# Nanobody variants against an XRE-family helix-turn-helix domain

The target was the helix-turn-helix domain of a bacterial XRE-family DNA-binding transcriptional regulator.

Target sequence: MEKEPVLKAFGQRVRELRKKRNMSQEQLADLAGVHRTYIGMIERAEKNITLCNIERIAKALEVNIKDLF

Starting nanobody (VHH): QVQLQESGGGLVQAGGSLRLSCAASGRTFIIVAMGWYRQAPGKEREFVATITRVGTTVYADSVKGRFTISRDNAKNTVYLQMNSLKPEDTAVYYCAAATLRLIGGELTLSSLSYYWGQGTQVTVSS

Structure prediction before any mutation:
Amino acid sequence: MEKEPVLKAFGQRVRELRKKRNMSQEQLADLAGVHRTYIGMIERAEKNITLCNIERIAKALEVNIKDLF
Amino acid sequence: QVQLQESGGGLVQAGGSLRLSCAASGRTFIIVAMGWYRQAPGKEREFVATITRVGTTVYADSVKGRFTISRDNAKNTVYLQMNSLKPEDTAVYYCAAATLRLIGGELTLSSLSYYWGQGTQVTVSS
Repeated sequence: MEKEPVLKAFGQRVRELRKKRNMSQEQLADLAGVHRTYIGMIERAEKNITLCNIERIAKALEVNIKDLF
Repeated sequence: QVQLQESGGGLVQAGGSLRLSCAASGRTFIIVAMGWYRQAPGKEREFVATITRVGTTVYADSVKGRFTISRDNAKNTVYLQMNSLKPEDTAVYYCAAATLRLIGGELTLSSLSYYWGQGTQVTVSS
């Protein structure tokens, strides 16, 4: 399955916000309550993401869900 | 439903420029991204560029450095500035809007609903 352009844009945005907070991918995963490799997969657009996990990531980054799009 | 209206297509010589516009209207749907796709005769529709609400952009490799996507949130409008045009860019260009909807009981970004404009012809002569 070819990667969805919106997934690529989402992954780029997560990486941007994470780096602004000086967090590693593992630190963000821990804070969001997701598997340690999940953030890396999302940032590289290698995995579909559920709305629930979008909310977990938004809370961990201290932004609203709409700030990720 | 989201309705998309493209404009700005036309005929241009190689090396020239065009600016496409796409205005979105419709009911209160969440549009997470807008973008452009193109389809040349005898080929499948291909991705060109997309931009999200917050301004994150993604480009196809074939247009990087030549095309720029931008948006005006107040007008719900996206633009595609196409510079250094080549005959290979000749295609019908379609505006697309990605919206959130439920599919199969799990919401995912890969299952976003896409709305499409009718397309605008871009022809680049050599």

The site comprised the target's first helix (P5 to R13) and the preceding E4, the stretch from N48 to I54, and the chain end at K66, D67 and F69. The binder's CDR2 lay against the first helix and chain end, while CDR3 reached from that helix to target I49 and L51. Numbering is sequential along each chain, and residues belong to the binder unless marked as the target's. All structures and binding outcomes were computed, and none was measured.

## CDR2 and CDR3 at the first helix and the N48 loop

The first variant was T56V+S110T. T56 had rested on target A9, and S110 had grazed target N48. The call on predicted binding was far better, and the variant became the incumbent, the design on which further swaps were made. V56 covered target A9, Q12 and R13, and T110 packed against target N48. L109 gained a backbone hydrogen bond with target I49, while R53 lost its bond to the backbone of target K66. Valine may suit the aliphatic parts of this helix face, but neither swap was tested alone.

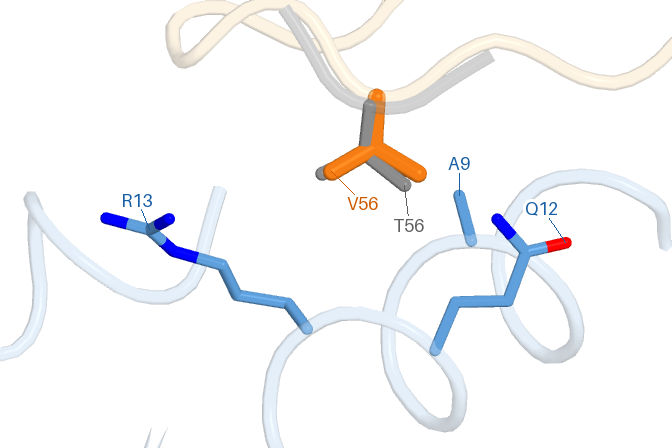
T56V beside target A9, Q12 and R13, with the old side chain gray, the new one orange and target residues blue. Each close-up shows one of several predicted models, with close polar atoms joined by dashes; the text counts only contacts that most of the models share.

S111G replaced a serine with no stable target contact. For this variant, predicted affinity declined. Glycine made no stable contact either, and R53 settled against target F69. These contacts did not explain the decline.

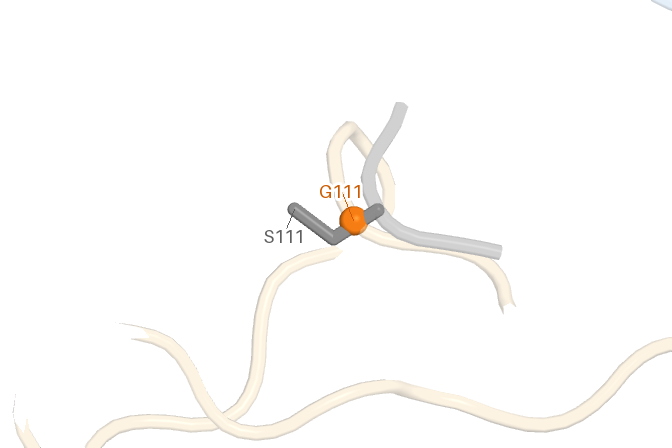
S111G, with no target residue near enough to be drawn.

A98V+T110Y changed an alanine that brushed target V6 and the threonine lying on target N48. In summary, the pair was a predicted setback. V98 packed against target V6, but Y110 found no steady partner and the pose shifted. L107 lost its packing and backbone bond with target L51, and L109 left target L7. Added bulk at either position may have displaced CDR3.

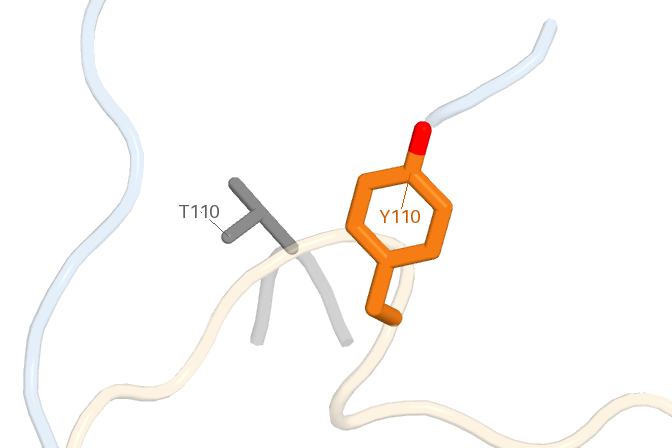
T110Y, with the old binder laid onto the new pose and no target residue close enough to draw.

T108I altered a residue in slight contact with target I49. Placed in the incumbent, it shifted modelled binding unfavorably. Isoleucine only skimmed target N48 and I49, so the swap probably gave up a hydroxyl without burying the added hydrocarbon.

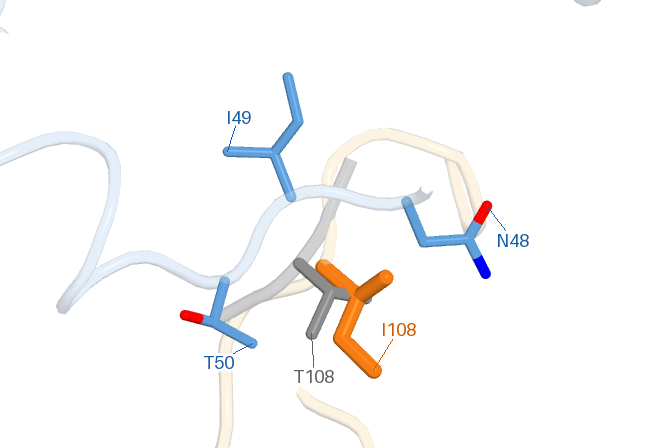
T108I near target N48, I49 and T50.

## CDR2 and CDR1 along the first helix and chain end

V58L lengthened a side chain seated on target K8 and A9. Predicted affinity was lower than the incumbent's. L58 kept both contacts and reached target P5, while binder T50 lost its own contact with that proline. The longer side chain may have crowded out its neighbor.

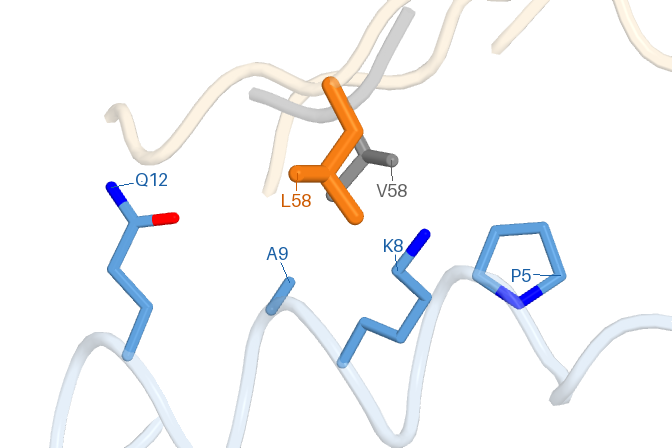
V58L beside target P5, K8, A9 and Q12.

V54F changed a valine that lay against target R13, D67 and F69 and shared a backbone hydrogen bond with the last. The computed call was far worse. Phenylalanine retained all these contacts, but L109 lost its backbone bond with target I49. Accommodating the ring may have disturbed the fit elsewhere.

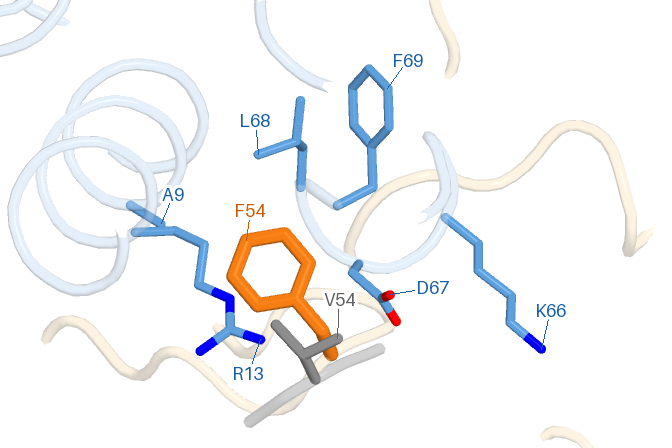
V54F among target A9, R13, K66, D67, L68 and F69.

V32T+V54L changed two valines that touched target F69, with V54 also meeting target R13 and D67. For this variant, predicted affinity declined sharply. No reliable pose emerged, so new contacts could not be assigned. A hydroxyl beside the aromatic ring or a longer side chain at 54 could have been responsible.

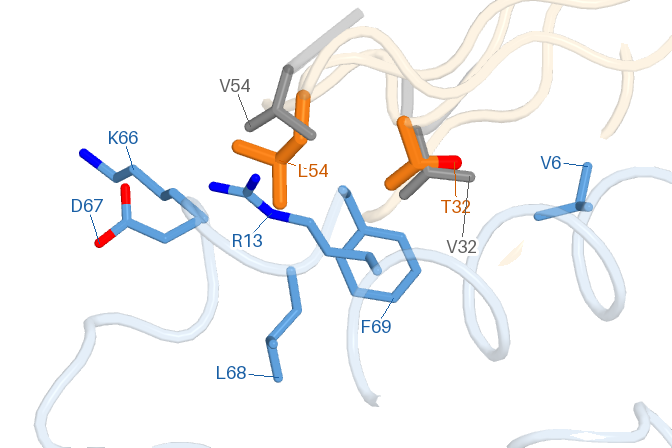
V32T+V54L laid onto the earlier design's pose, with target V6, R13, K66, D67, L68 and F69.

## The rim near target E4, N48, T50 and F69

L112S replaced a CDR3 leucine that leaned on target E4 and V6. The prediction amounted to an improvement, and the swap was carried forward. S112 made no lasting target contact, but neighboring S111 now packed against target E4. A small polar residue may have let the loop settle more comfortably beside that charged side chain.

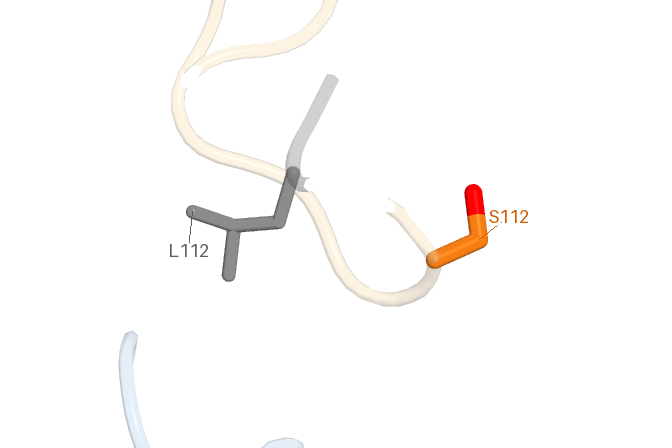
L112S, with the old binder laid onto the new pose and no target residue within drawing range.

T110Y, now on its own, replaced a threonine that both packed against and hydrogen-bonded to target N48. In the incumbent, it moved predicted binding in an unfavorable direction. Tyrosine kept the packing without the bond, and E106 lost contact with target T50. Its hydroxyl probably sat too far from the backbone to stand in for threonine's.

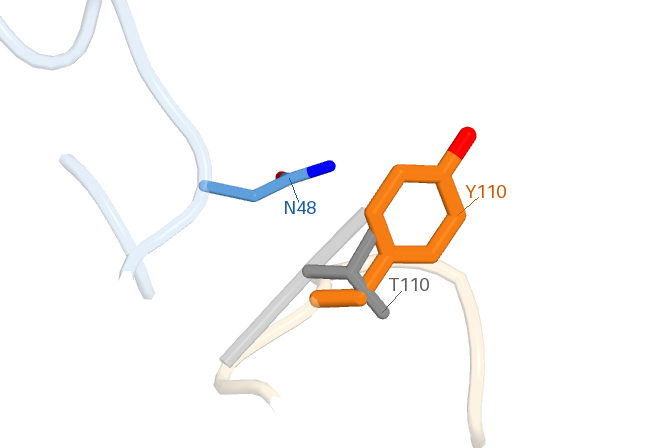
T110Y next to target N48.

R53L+E106G removed two charged side chains, an arginine that grazed target F69 and a glutamate resting on target T50. Expected affinity was far lower than the incumbent's, and the complex could not be modelled with confidence. Loss of either charge, or a looser CDR3 with glycine, might account for this.

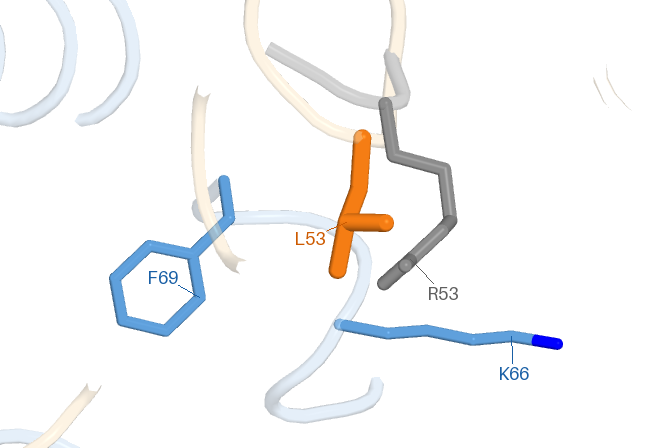
R53L with target K66 and F69.

S111G was tried again, with the serine now lying against target E4. The call on predicted binding was better, and the variant became the incumbent. Glycine only brushed target E4 and V6. T110 lost its hydrogen bond to target N48, and Y114 lost both its bond and its packing with target E4, so the contacts did not explain the gain. The same swap had been unfavorable beside L112, which suggests that glycine's backbone freedom helped only once its neighbor was serine.

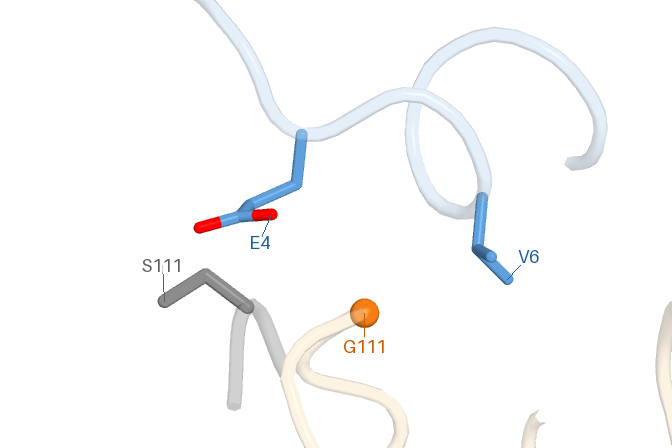
S111G near target E4 and V6.

## The CDR2 face and neighboring CDR1

T50I+V56N changed the binder threonine on target P5 and the valine spanning target A9, Q12 and R13. For this variant, computed affinity declined. I50 touched target P5 and V6, and A98 also met target V6, but N56 kept only glancing contact with its three partners. Looser packing by the polar asparagine plausibly outweighed the additions, although the swaps were not separated.

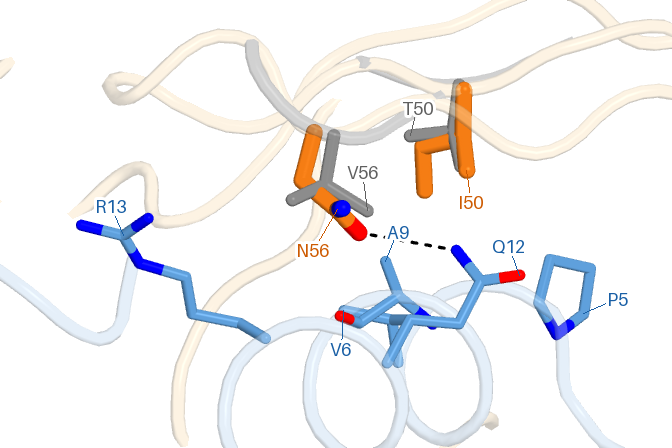
T50I+V56N along target P5, V6, A9, Q12 and R13.

R53W+V54I replaced the arginine skimming target F69 and the valine against target R13, D67 and F69. In sum, it was a large predicted setback. W53 packed against target K66 and F69, and I54 preserved the valine's contacts. A98 gained target V6, T110 traded packing for a hydrogen bond at target N48, and L100 lost target L51. The contacts gave no clear cause, though this part of CDR2 may tolerate little extra bulk.

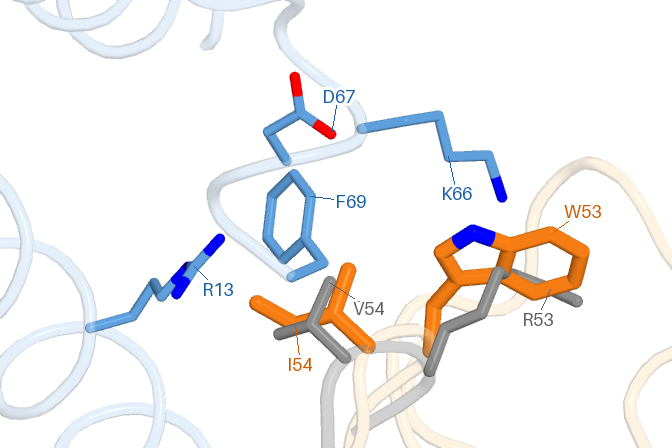
R53W+V54I beside target R13, K66, D67 and F69.

F29S changed a CDR1 phenylalanine with no persistent target contact. Placed in the incumbent, it left predicted binding about where it was and was not kept. Serine likewise made no steady contact, consistent with a position outside the interface.

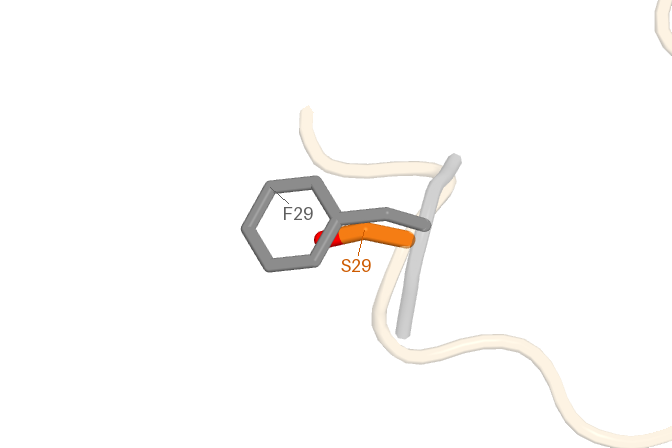
F29S, with no target residue close enough to show.

## The hydrophobic patch and the first helix

L109F altered a leucine nestled among target V6, L7, F10, I49 and F69, with a backbone bond to target I49. Modelled affinity was lower than the incumbent's. F109 touched only target E4, V6 and F69 and lacked that bond. CDR3 also rearranged: L100 moved from target L51 to F69, and L107 gave up target L51, where L102 now packed and G105 formed the backbone bond. The rigid ring apparently did not fit the space that leucine had filled.

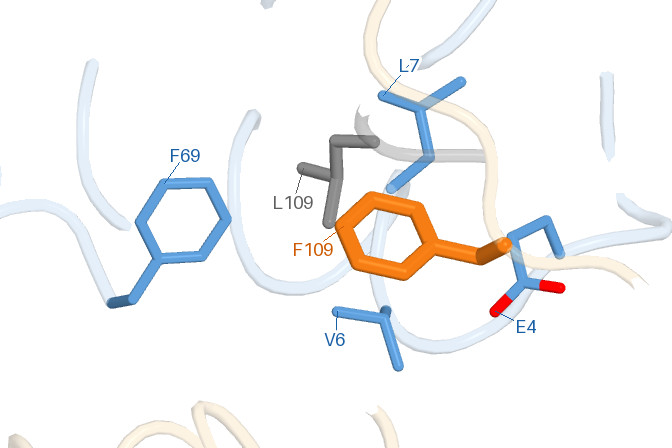
L109F with target E4, V6, L7 and F69, the old binder laid onto the new pose.

R53L+L109F combined the swap of that same leucine with removal of the arginine at the edge of target F69. The predicted call was far worse, and no dependable pose was obtained. Because L109F alone had cost less, R53L probably added to the penalty, perhaps by placing hydrocarbon where a charged group was better suited.

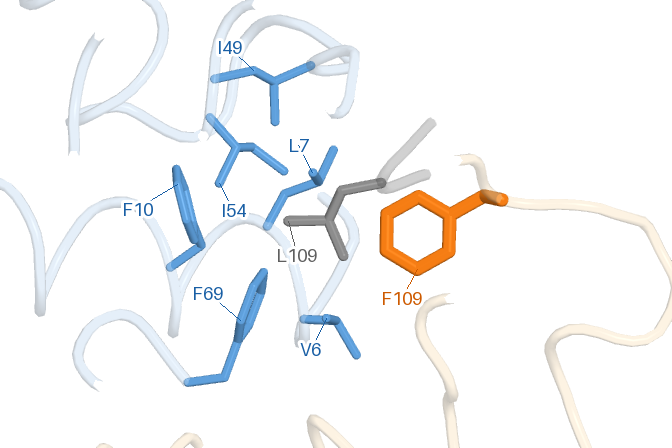
L109F in the variant laid onto the earlier design's pose, with target V6, L7, F10, I49, I54 and F69.

T57N+V58A changed a threonine lightly touching target Q12 and the valine on target K8 and A9. For this variant, predicted affinity fell steeply, and the binder's placement was uncertain. Alanine may have been too short to cover the helix, but a contribution from N57 could not be excluded.

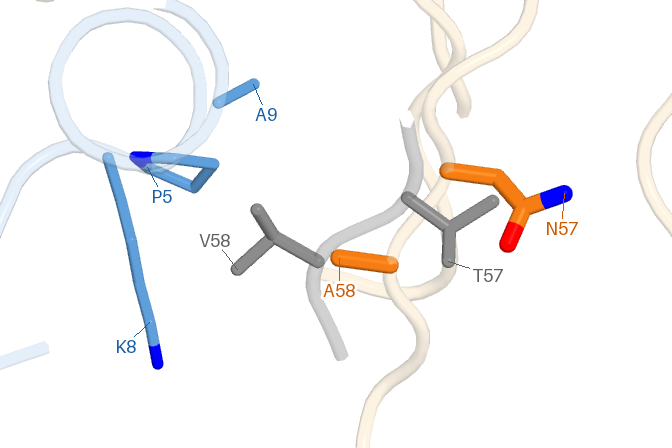
T57N+V58A with target P5, K8 and A9.

## The interface as a whole

The best design overall carried T56V+S110T+S111G+L112S. It was predicted to bind far better than the start, with a confidently modelled interface.

Final sequence: QVQLQESGGGLVQAGGSLRLSCAASGRTFIIVAMGWYRQAPGKEREFVATITRVGVTVYADSVKGRFTISRDNAKNTVYLQMNSLKPEDTAVYYCAAATLRLIGGELTLTGSSYYWGQGTQVTVSS

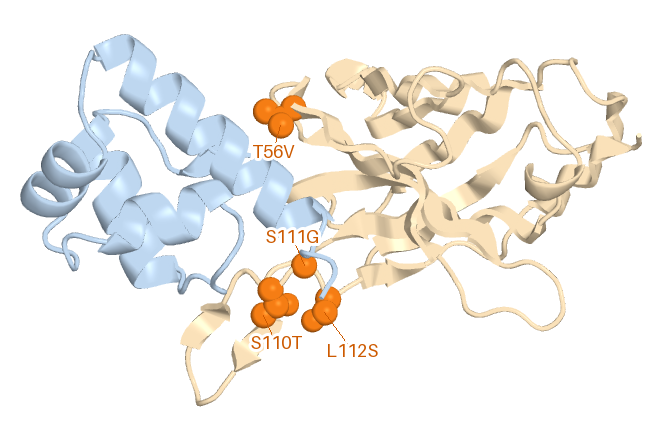
The final complex, with the target pale blue, the binder pale orange and side chains that differ from the start as orange spheres.

The predictions favored compact hydrophobic side chains along the target's first helix and chain end: V54 against target R13, D67 and F69, V56 across target A9, Q12 and R13, and V58 on target K8 and A9. Every variant that replaced one of these valines fared worse, although only V54F and V58L did so in isolation. V32 and T52 also bordered target F69, while F47 and binder T50 covered target P5.

In CDR3, the models favored leucine at 109 in the hydrophobic patch, with backbone hydrogen bonds from L109 to target I49 and from L107 to target L51. They preferred threonine at 110 beside target N48, followed by small residues, with glycine at 111 helping only alongside serine at 112. They disfavored aromatic rings at 54, 109 and 110 and isoleucine at 108. They also supported keeping R53, though it was only ever changed together with another residue. Fit appeared to matter more than added contact, since larger side chains often reached new target residues while predicted binding declined.